Which side chains suit the tyrosine-and-charge face of KhpA? A nanobody worked through change by change

The residue that stands out at this site is a tyrosine on a helix of the target, KhpA, an RNA-binding protein from the Terrabacteria group. It offers a broad aromatic surface. Nearby are a glutamate and an arginine on the helical side, and a strand where an arginine is followed closely by two acidic residues. The binder is a nanobody, which reaches its target mainly through three loops, CDR1, CDR2 and CDR3. Everything below, structures and binding effects alike, was computed; nothing was measured.

Target, KhpA: MTDADPDLTPEIDEQVASSDADPVERLSGLVSYLAANLVDEPDTVRVDAERRGQNVHLSLRVPETELGKVIGRQGRIARAMRTALMIAGSRHHVRATLDIEG
Starting nanobody: EVQLQASGGGLVQAGGSLRLSCAASGSNYRIFSAAWYRQSPGKERELVAKSSLLSTKYADSVKGRFTISNDAAKNTVDLQMNSLKPEDTAVYYCNALFQKRSGRLLYLLNVWGQGTQVTVSS

This is the structural model for those sequences.
Amino acid sequence: MTDADPDLTPEIDEQVASSDADPVERLSGLVSYLAANLVDEPDTVRVDAERRGQNVHLSLRVPETELGKVIGRQGRIARAMRTALMIAGSRHHVRATLDIEG
Amino acid sequence: EVQLQASGGGLVQAGGSLRLSCAASGSNYRIFSAAWYRQSPGKERELVAKSSLLSTKYADSVKGRFTISNDAAKNTVDLQMNSLKPEDTAVYYCNALFQKRSGRLLYLLNVWGQGTQVTVSS
Repeated sequence: MTDADPDLTPEIDEQVASSDADPVERLSGLVSYLAANLVDEPDTVRVDAERRGQNVHLSLRVPETELGKVIGRQGRIARAMRTALMIAGSRHHVRATLDIEG
Repeated sequence: EVQLQASGGGLVQAGGSLRLSCAASGSNYRIFSAAWYRQSPGKERELVAKSSLLSTKYADSVKGRFTISNDAAKNTVDLQMNSLKPEDTAVYYCNALFQKRSGRLLYLLNVWGQGTQVTVSS
């Protein structure tokens, strides 16, 4: 069995950072993807994520003018995003929470 | 830094086909969504096709003739244009949304490619 040896890491690309197992990367990517498809100016989207033990807290920030698009009428879109995050988080054995700020 | 390079434009007779391709350069980026726009002289830029997770959208004038596709593994966004008409003559621009991480912060980068001329002769 011969696999890639990390001792050969003079490569510019950090291959260990591309793992599919990182819940913070996966969950923050999901939030940014969803928000980018909801707002008019997606390059204003910011997602901060912090893991403490089995909890991952994400903060989605968009300008005030975009806020209604990510929240939706009666909060329907925000609830759908939180549900998607909860399901995705359980696959990675973490509890995901989401704040949406303007 | 990430850049988009468009190719595939040119001169074609009406009824012909062209395939536009937009290649991303750089590393450690993924394409989230992608679009092609076009602009004819004296007219405003218009959306031709947009591909995202939730939907693929086409301008009414190109439905059934154009197909957008993207390959996230190759970082390309293609537009297959069939049954071309003189009214399709325009400069075509690709646009893509990339994901970038800086520490805890994940943000998106909206990038435009240079235009590529498509000319359809009758």

The tyrosine is the target's Tyr33, and the strand residues are its Arg46, Asp48 and Glu50. In the starting model, the binder's Phe32 (CDR1) and Leu53 (CDR2) lay against Tyr33, while Arg104 (CDR3) paired with Asp48 and Glu50. Each variant below was built on the best design so far, which I'll call the template.

1. All told, the Leu109→Arg variant was predicted to bind the target no differently, so the starting design stayed the template. Leu109, in CDR3, had no steady contact with the target. The new arginine only grazed the target's Asp43, and the modelled pose shifted. Opposite charges can attract, but so slight a contact probably added little.

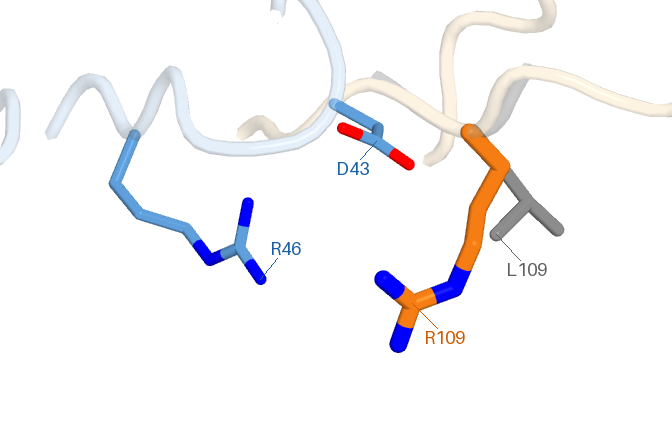
Close-up of Leu109→Arg near the target's Asp43 and Arg46, with the old side chain gray, the new one orange and the target's residues blue. Here and below, any dashes link polar atoms that lie close in one sampled model; the discussion ignores those that don't recur across predictions.

2. If I had to sum up Phe32→Ile plus Tyr107→Asp in a word, it'd be worse, as a prediction, and the template was kept. Phe32 (CDR1) had rested on the target's Ser32 and Tyr33, and Tyr107 (CDR3) on its Arg46. The model couldn't place either replacement with confidence. Both changes gave up an aromatic ring, which may have mattered, but the pair can't be separated here.

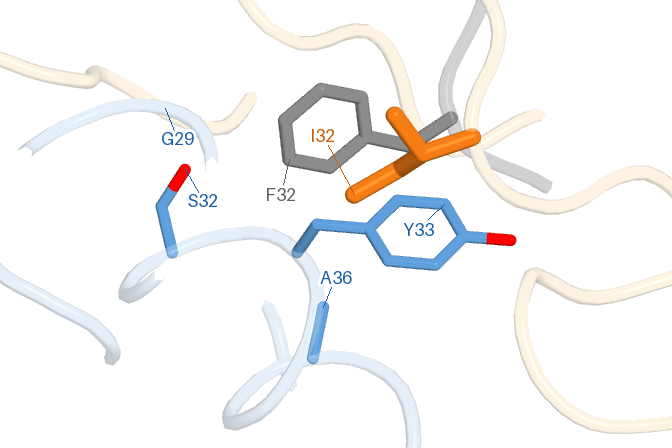
Close-up of Phe32→Ile beside the target's Gly29, Ser32, Tyr33 and Ala36.

3. Predicted change in binding for Phe32→Leu: an increase. This variant became the new template. In CDR1, the phenylalanine had touched the target's Ser32 and Tyr33; the leucine kept only Tyr33, and the pose shifted. Leucine is still greasy enough to suit an aromatic neighbor, but the shorter contact list doesn't explain the gain.

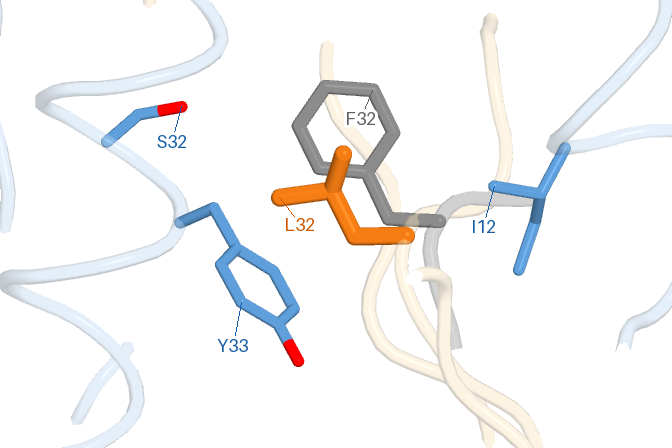
Close-up of Phe32→Leu with the target's Ile12, Ser32 and Tyr33.

4. The Tyr107→Leu variant's affinity for the target was estimated to be far lower than the template's, so the change was dropped. Tyr107, in CDR3, had lain against the target's Arg46, and the leucine had no confident placement there. An aromatic ring can sit well against a positively charged side chain, an interaction leucine can't offer, and that probably contributed to the loss.

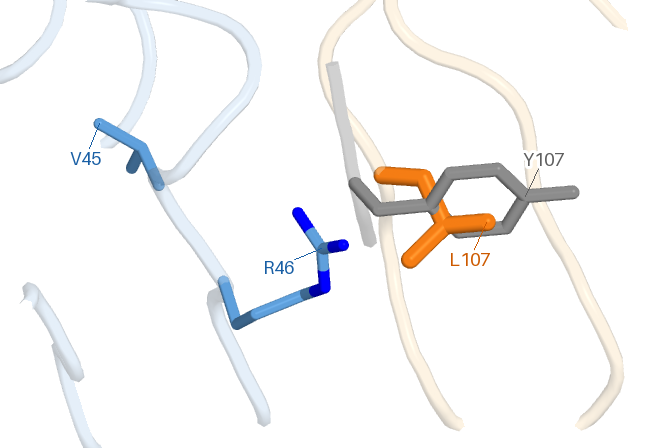
Close-up of Tyr107→Leu near the target's Val45 and Arg46.

5. All told, the variant with Tyr29→Arg and Leu108→Tyr was predicted to bind the target more weakly, and the template was unchanged. Tyr29 (CDR1) had made no steady contact. Leu108 (CDR3) had sat on a mostly nonpolar patch of the target: Ala36, Pro42 and Val45. Neither new side chain was placed confidently. The bulkier, more polar tyrosine may have fitted that patch poorly, though the arginine could equally be to blame.

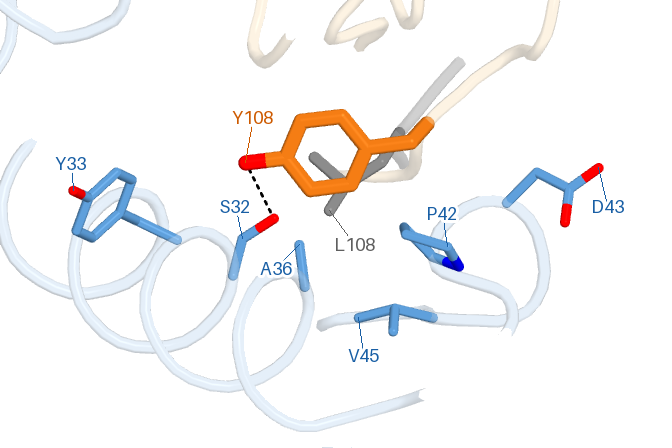
Close-up of Leu108→Tyr among the target's Ser32, Tyr33, Ala36, Pro42, Asp43 and Val45.

6. If I had to sum up Arg104→Thr in a word, it'd be worse, and by a large predicted margin. The template kept its arginine. In CDR3, Arg104 had formed salt bridges with the target's Asp48 and Glu50, plus a backbone-to-backbone hydrogen bond with Ala49. The threonine had no reliable placement. It carries no charge, so losing the salt bridges is the likely reason.

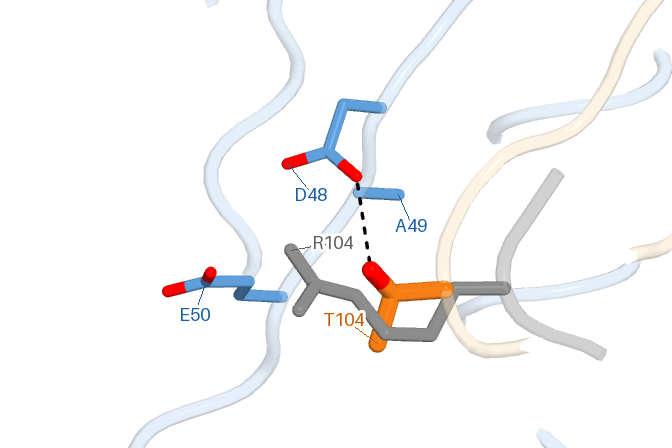
Close-up of Arg104→Thr facing the target's Asp48, Ala49 and Glu50.

7. Predicted change in binding for Leu106→Tyr plus Leu109→Arg: an increase. Both CDR3 changes went into the new template. Leu106 had touched the target's Ser28; Tyr106 reached Val24, Glu25, Ser28 and Ala49, with a hydrogen bond to Glu25, and kept the backbone pairing with Val47. Arg109 ended up near the target's Arg46, a like charge. The larger tyrosine's extra contacts may account for the gain, but this pairing doesn't prove it. The pose also shifted: Leu32 gained contacts with Gly29 and Ser32, while Leu97 lost Pro42.

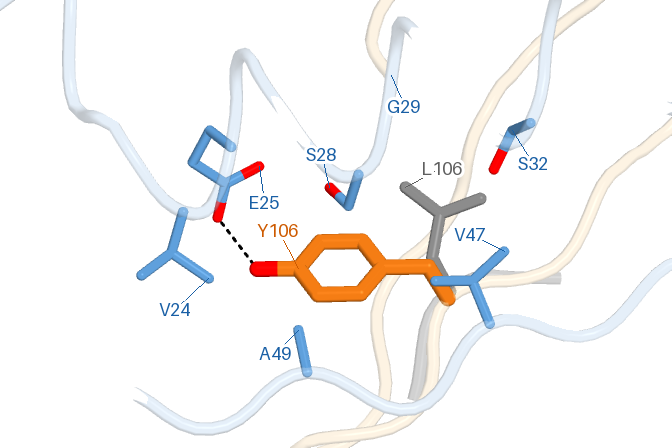
Close-up of Leu106→Tyr with the target's Val24, Glu25, Ser28, Gly29, Ser32, Val47 and Ala49.

8. The Asn110→Asp variant's affinity for the target was estimated to be close to the template's, so nothing was carried forward. Position 110, late in CDR3, made a hydrogen bond to the target's Asp43 through its own backbone, and still did after the change. Since that bond doesn't use the side chain, swapping the side chain probably mattered little.

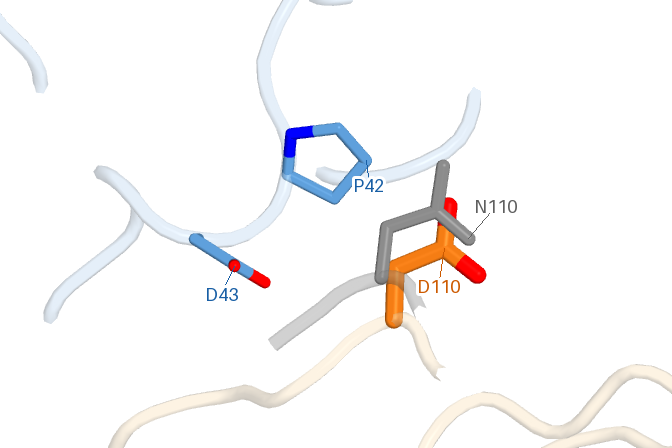
Close-up of Asn110→Asp near the target's Pro42 and Asp43.

9. All told, the variant with Arg104→Ser and Tyr106→Leu was predicted to bind the target far more weakly, and the template stood. In CDR3, Ser104 kept only a hydrogen bond to the target's Asp48, without the salt bridges to Asp48 and Glu50. Leu106 held Ser28 and Val47 but lost Val24, Glu25 and Ala49. Missing charge and missing aromatic surface could both have hurt; their shares can't be told apart.

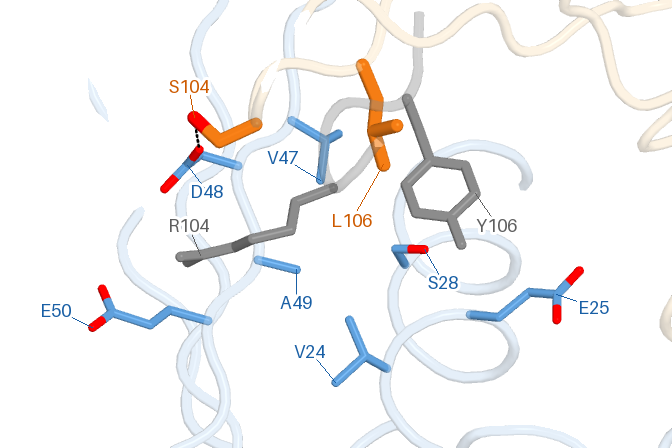
Close-up of Tyr106→Leu and Arg104→Ser with the target's Val24, Glu25, Ser28, Val47, Asp48, Ala49 and Glu50.

10. If I had to sum up Leu53→Arg in a word, it'd be worse, again as a prediction, and the template kept its leucine. Leu53, in CDR2, had rested on the target's Tyr33. The arginine left it for a salt bridge with Asp13, and came close to the target's Arg26. That like charge, along with the lost nonpolar contact, may have outweighed the new salt bridge.

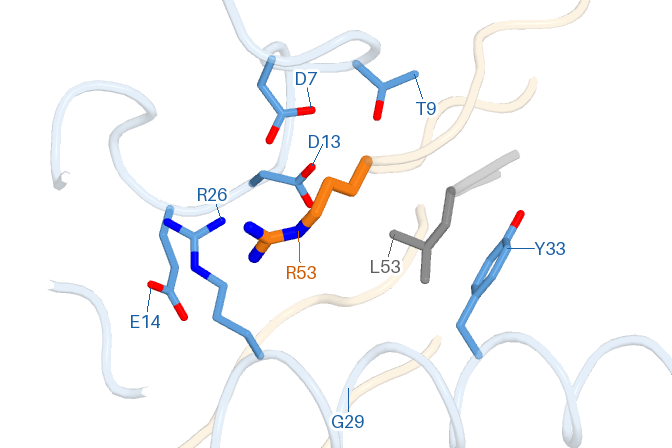
Close-up of Leu53→Arg among the target's Asp7, Thr9, Asp13, Glu14, Arg26, Gly29 and Tyr33.

11. Predicted change in binding for Leu105→Met: none to speak of, so the template didn't move. Leu105, in CDR3, lay on the target's Arg46. Methionine did too, and also touched Val47 and Asp48. Both side chains are nonpolar and similar in size, which fits the flat result.

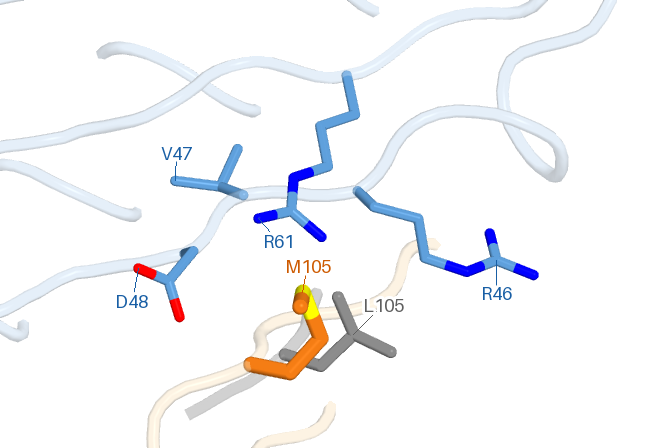
Close-up of Leu105→Met near the target's Arg46, Val47, Asp48 and Arg61.

12. The Leu105→Ile variant's affinity for the target was estimated to be close to the template's, and leucine stayed. At the same CDR3 position, isoleucine kept the contact with the target's Arg46 and added one with Asp48. This was another exchange between nonpolar side chains of similar size, so little change is unsurprising.

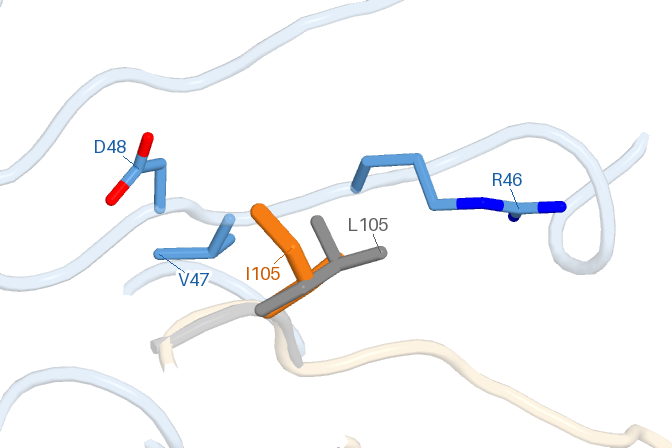
Close-up of Leu105→Ile near the target's Arg46, Val47 and Asp48.

13. All told, the variant with Leu32→Tyr and Leu54→Val was predicted to bind the target far more weakly, and was set aside. Tyr32 (CDR1) still touched the target's Ser32 and Tyr33, and hydrogen-bonded to the backbone of Gly29. Val54 (CDR2) moved from Tyr33 to Asn37. The pose shifted, and the binder's Ser52 lost its contacts with Tyr33. Valine's smaller size may have played a part, but the two changes can't be untangled.

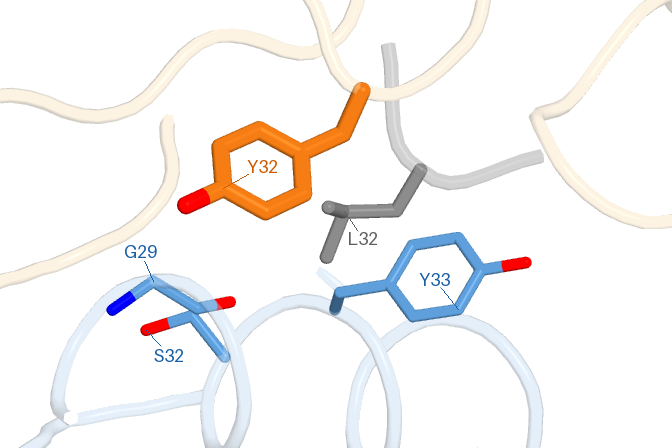
Close-up of Leu32→Tyr with the target's Gly29, Ser32 and Tyr33.

14. If I had to sum up Ser52→Lys in a word, it'd be worse, with a large predicted drop, so serine stayed in the template. Ser52, in CDR2, had touched and hydrogen-bonded to the target's Tyr33. Lysine still touched Tyr33 but hydrogen-bonded to Asn37 instead, and the binder's Leu32 lost its contacts with Gly29 and Tyr33. The long, charged side chain was probably too much for this spot.

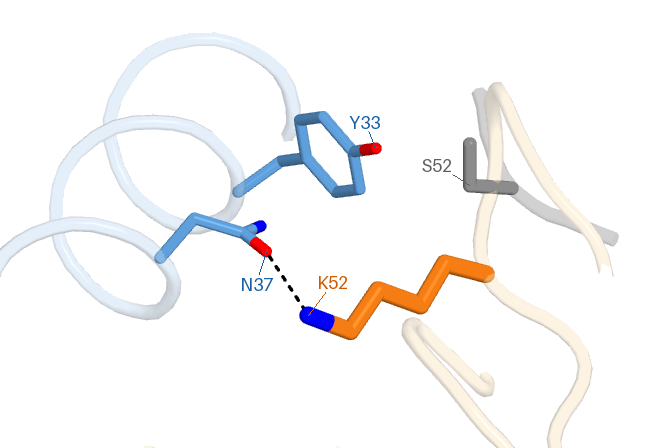
Close-up of Ser52→Lys near the target's Tyr33 and Asn37.

15. Predicted change in binding for Arg101→Ile: a decrease, and the template kept the arginine. Arg101, in CDR3, had formed a salt bridge with the target's Glu25. Isoleucine still touched Glu25 but has no charge to pair with it, which likely explains the loss.

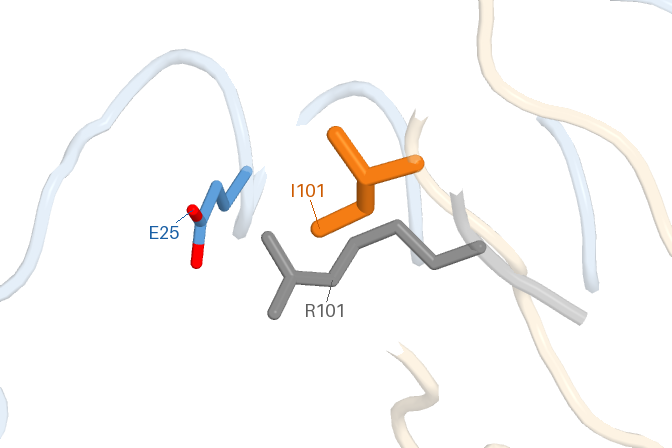
Close-up of Arg101→Ile beside the target's Glu25.

16. The affinity of the variant with Leu32→Phe and Tyr107→Val was estimated to be far lower than the template's, so neither change was kept. Phe32 (CDR1) touched the same target residues as leucine had: Gly29, Ser32 and Tyr33. Val107 (CDR3) still met Arg46, but without an aromatic ring. The pose shifted and Ser52 lost Tyr33. The missing ring is a plausible cause, though not an isolated one.

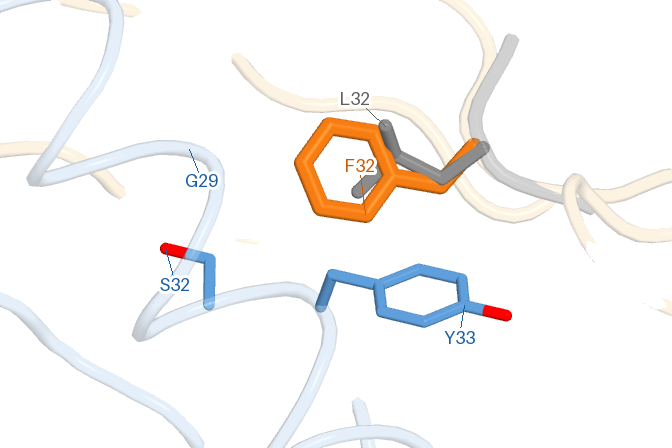
Close-up of Leu32→Phe with the target's Gly29, Ser32 and Tyr33.

17. All told, the Leu97→Val variant was predicted to bind the target more weakly, and the template held. Leu97, in CDR3, had made only light contact with the target's Tyr33, Ala36 and Pro42. Valine, being smaller, kept just a light touch on Pro42, and the lost nonpolar contact may be the reason.

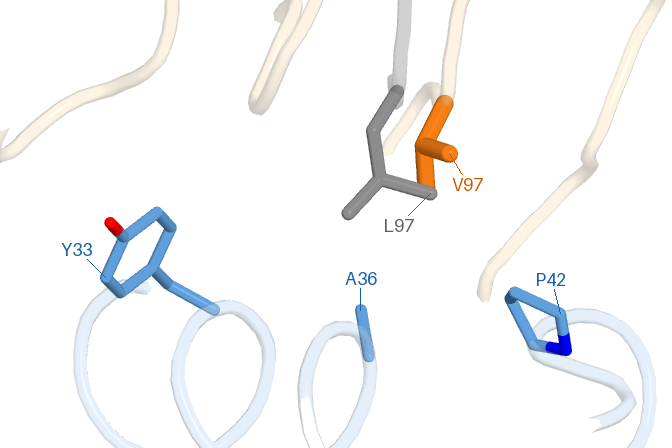
Close-up of Leu97→Val near the target's Tyr33, Ala36 and Pro42.

18. If I had to sum up Arg30→Tyr in a word, it'd be better, as a prediction, and this became the new template. Arg30, in CDR1, had hydrogen-bonded to the backbone of the target's Glu25 but sat close to Arg26, a like charge. Tyr30 lay against Glu25, Arg26 and Gly29 instead. Removing the repulsion while adding an aromatic surface probably helped. The pose shifted too, and the binder's Gln99 now hydrogen-bonded to the backbone of Glu25 and Gly29.

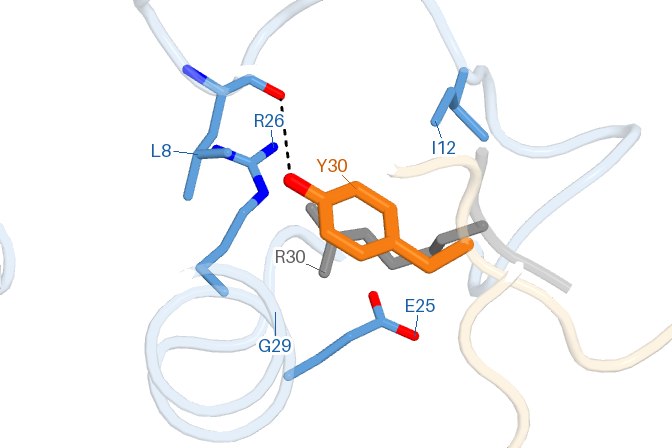
Close-up of Arg30→Tyr with the target's Leu8, Ile12, Glu25, Arg26 and Gly29.

19. Predicted change in binding for Leu53→Pro: a decrease, so the template kept leucine in CDR2. Proline still touched the target's Tyr33, as leucine had, though the pose shifted. The contacts don't explain the drop.

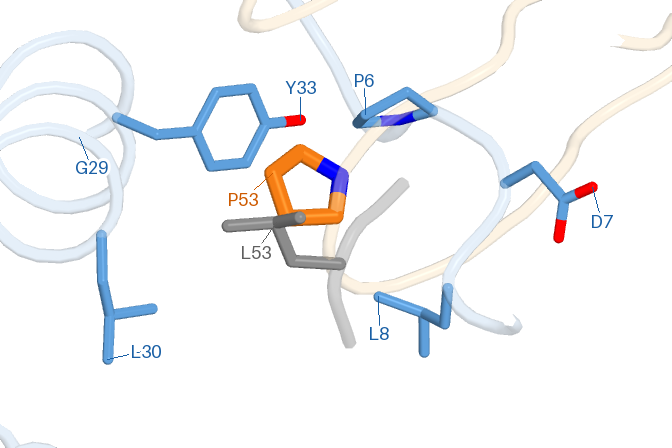
Close-up of Leu53→Pro among the target's Pro6, Asp7, Leu8, Gly29, Leu30 and Tyr33.

The best design overall was therefore the template from variant 18, carrying Phe32→Leu, Leu106→Tyr, Leu109→Arg and Arg30→Tyr. It was predicted to bind far more strongly than the starting nanobody, with moderate confidence in the modelled interface.

Best design: EVQLQASGGGLVQAGGSLRLSCAASGSNYYILSAAWYRQSPGKERELVAKSSLLSTKYADSVKGRFTISNDAAKNTVDLQMNSLKPEDTAVYYCNALFQKRSGRLYYLRNVWGQGTQVTVSS

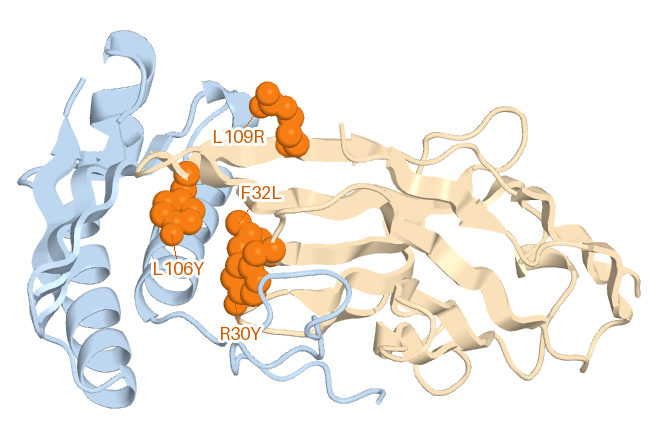
The whole final complex, with the target pale blue, the binder pale orange and the side chains that differ from the start as orange spheres.

So what does this face of KhpA want from a binder? Around the target's Tyr33, the predictions favored leucine at binder positions 32 and 53 and a small serine at 52. Arginine and proline both lost at 53, and lysine lost badly at 52. Leucine beat phenylalanine at 32 in a direct swap; the other replacements there came with second changes, so they say less.

Against the acidic strand residues Asp48 and Glu50, the predictions favored arginine at 104. Threonine alone lost heavily, and serine did so alongside another change. Tyrosine at 107, over the target's Arg46, also looked important: leucine alone was far worse, and aspartate and valine lost in combinations.

Near Glu25 and Arg26, tyrosine at 30 was favored over arginine. Tyrosine at 106 looked promising, but was never tested by itself. Arginine at 101 was favored over isoleucine, although the final model showed no clear contact for it. Leucine at 97 was modestly supported over valine.

Some positions looked forgiving: 105 accepted leucine, methionine or isoleucine, 110 accepted asparagine or aspartate, and arginine at 109 was neutral alone. The predictions favor avoiding three things: losing the positive charge facing Asp48 and Glu50, placing a positive charge beside Arg26, and putting long charged side chains against Tyr33.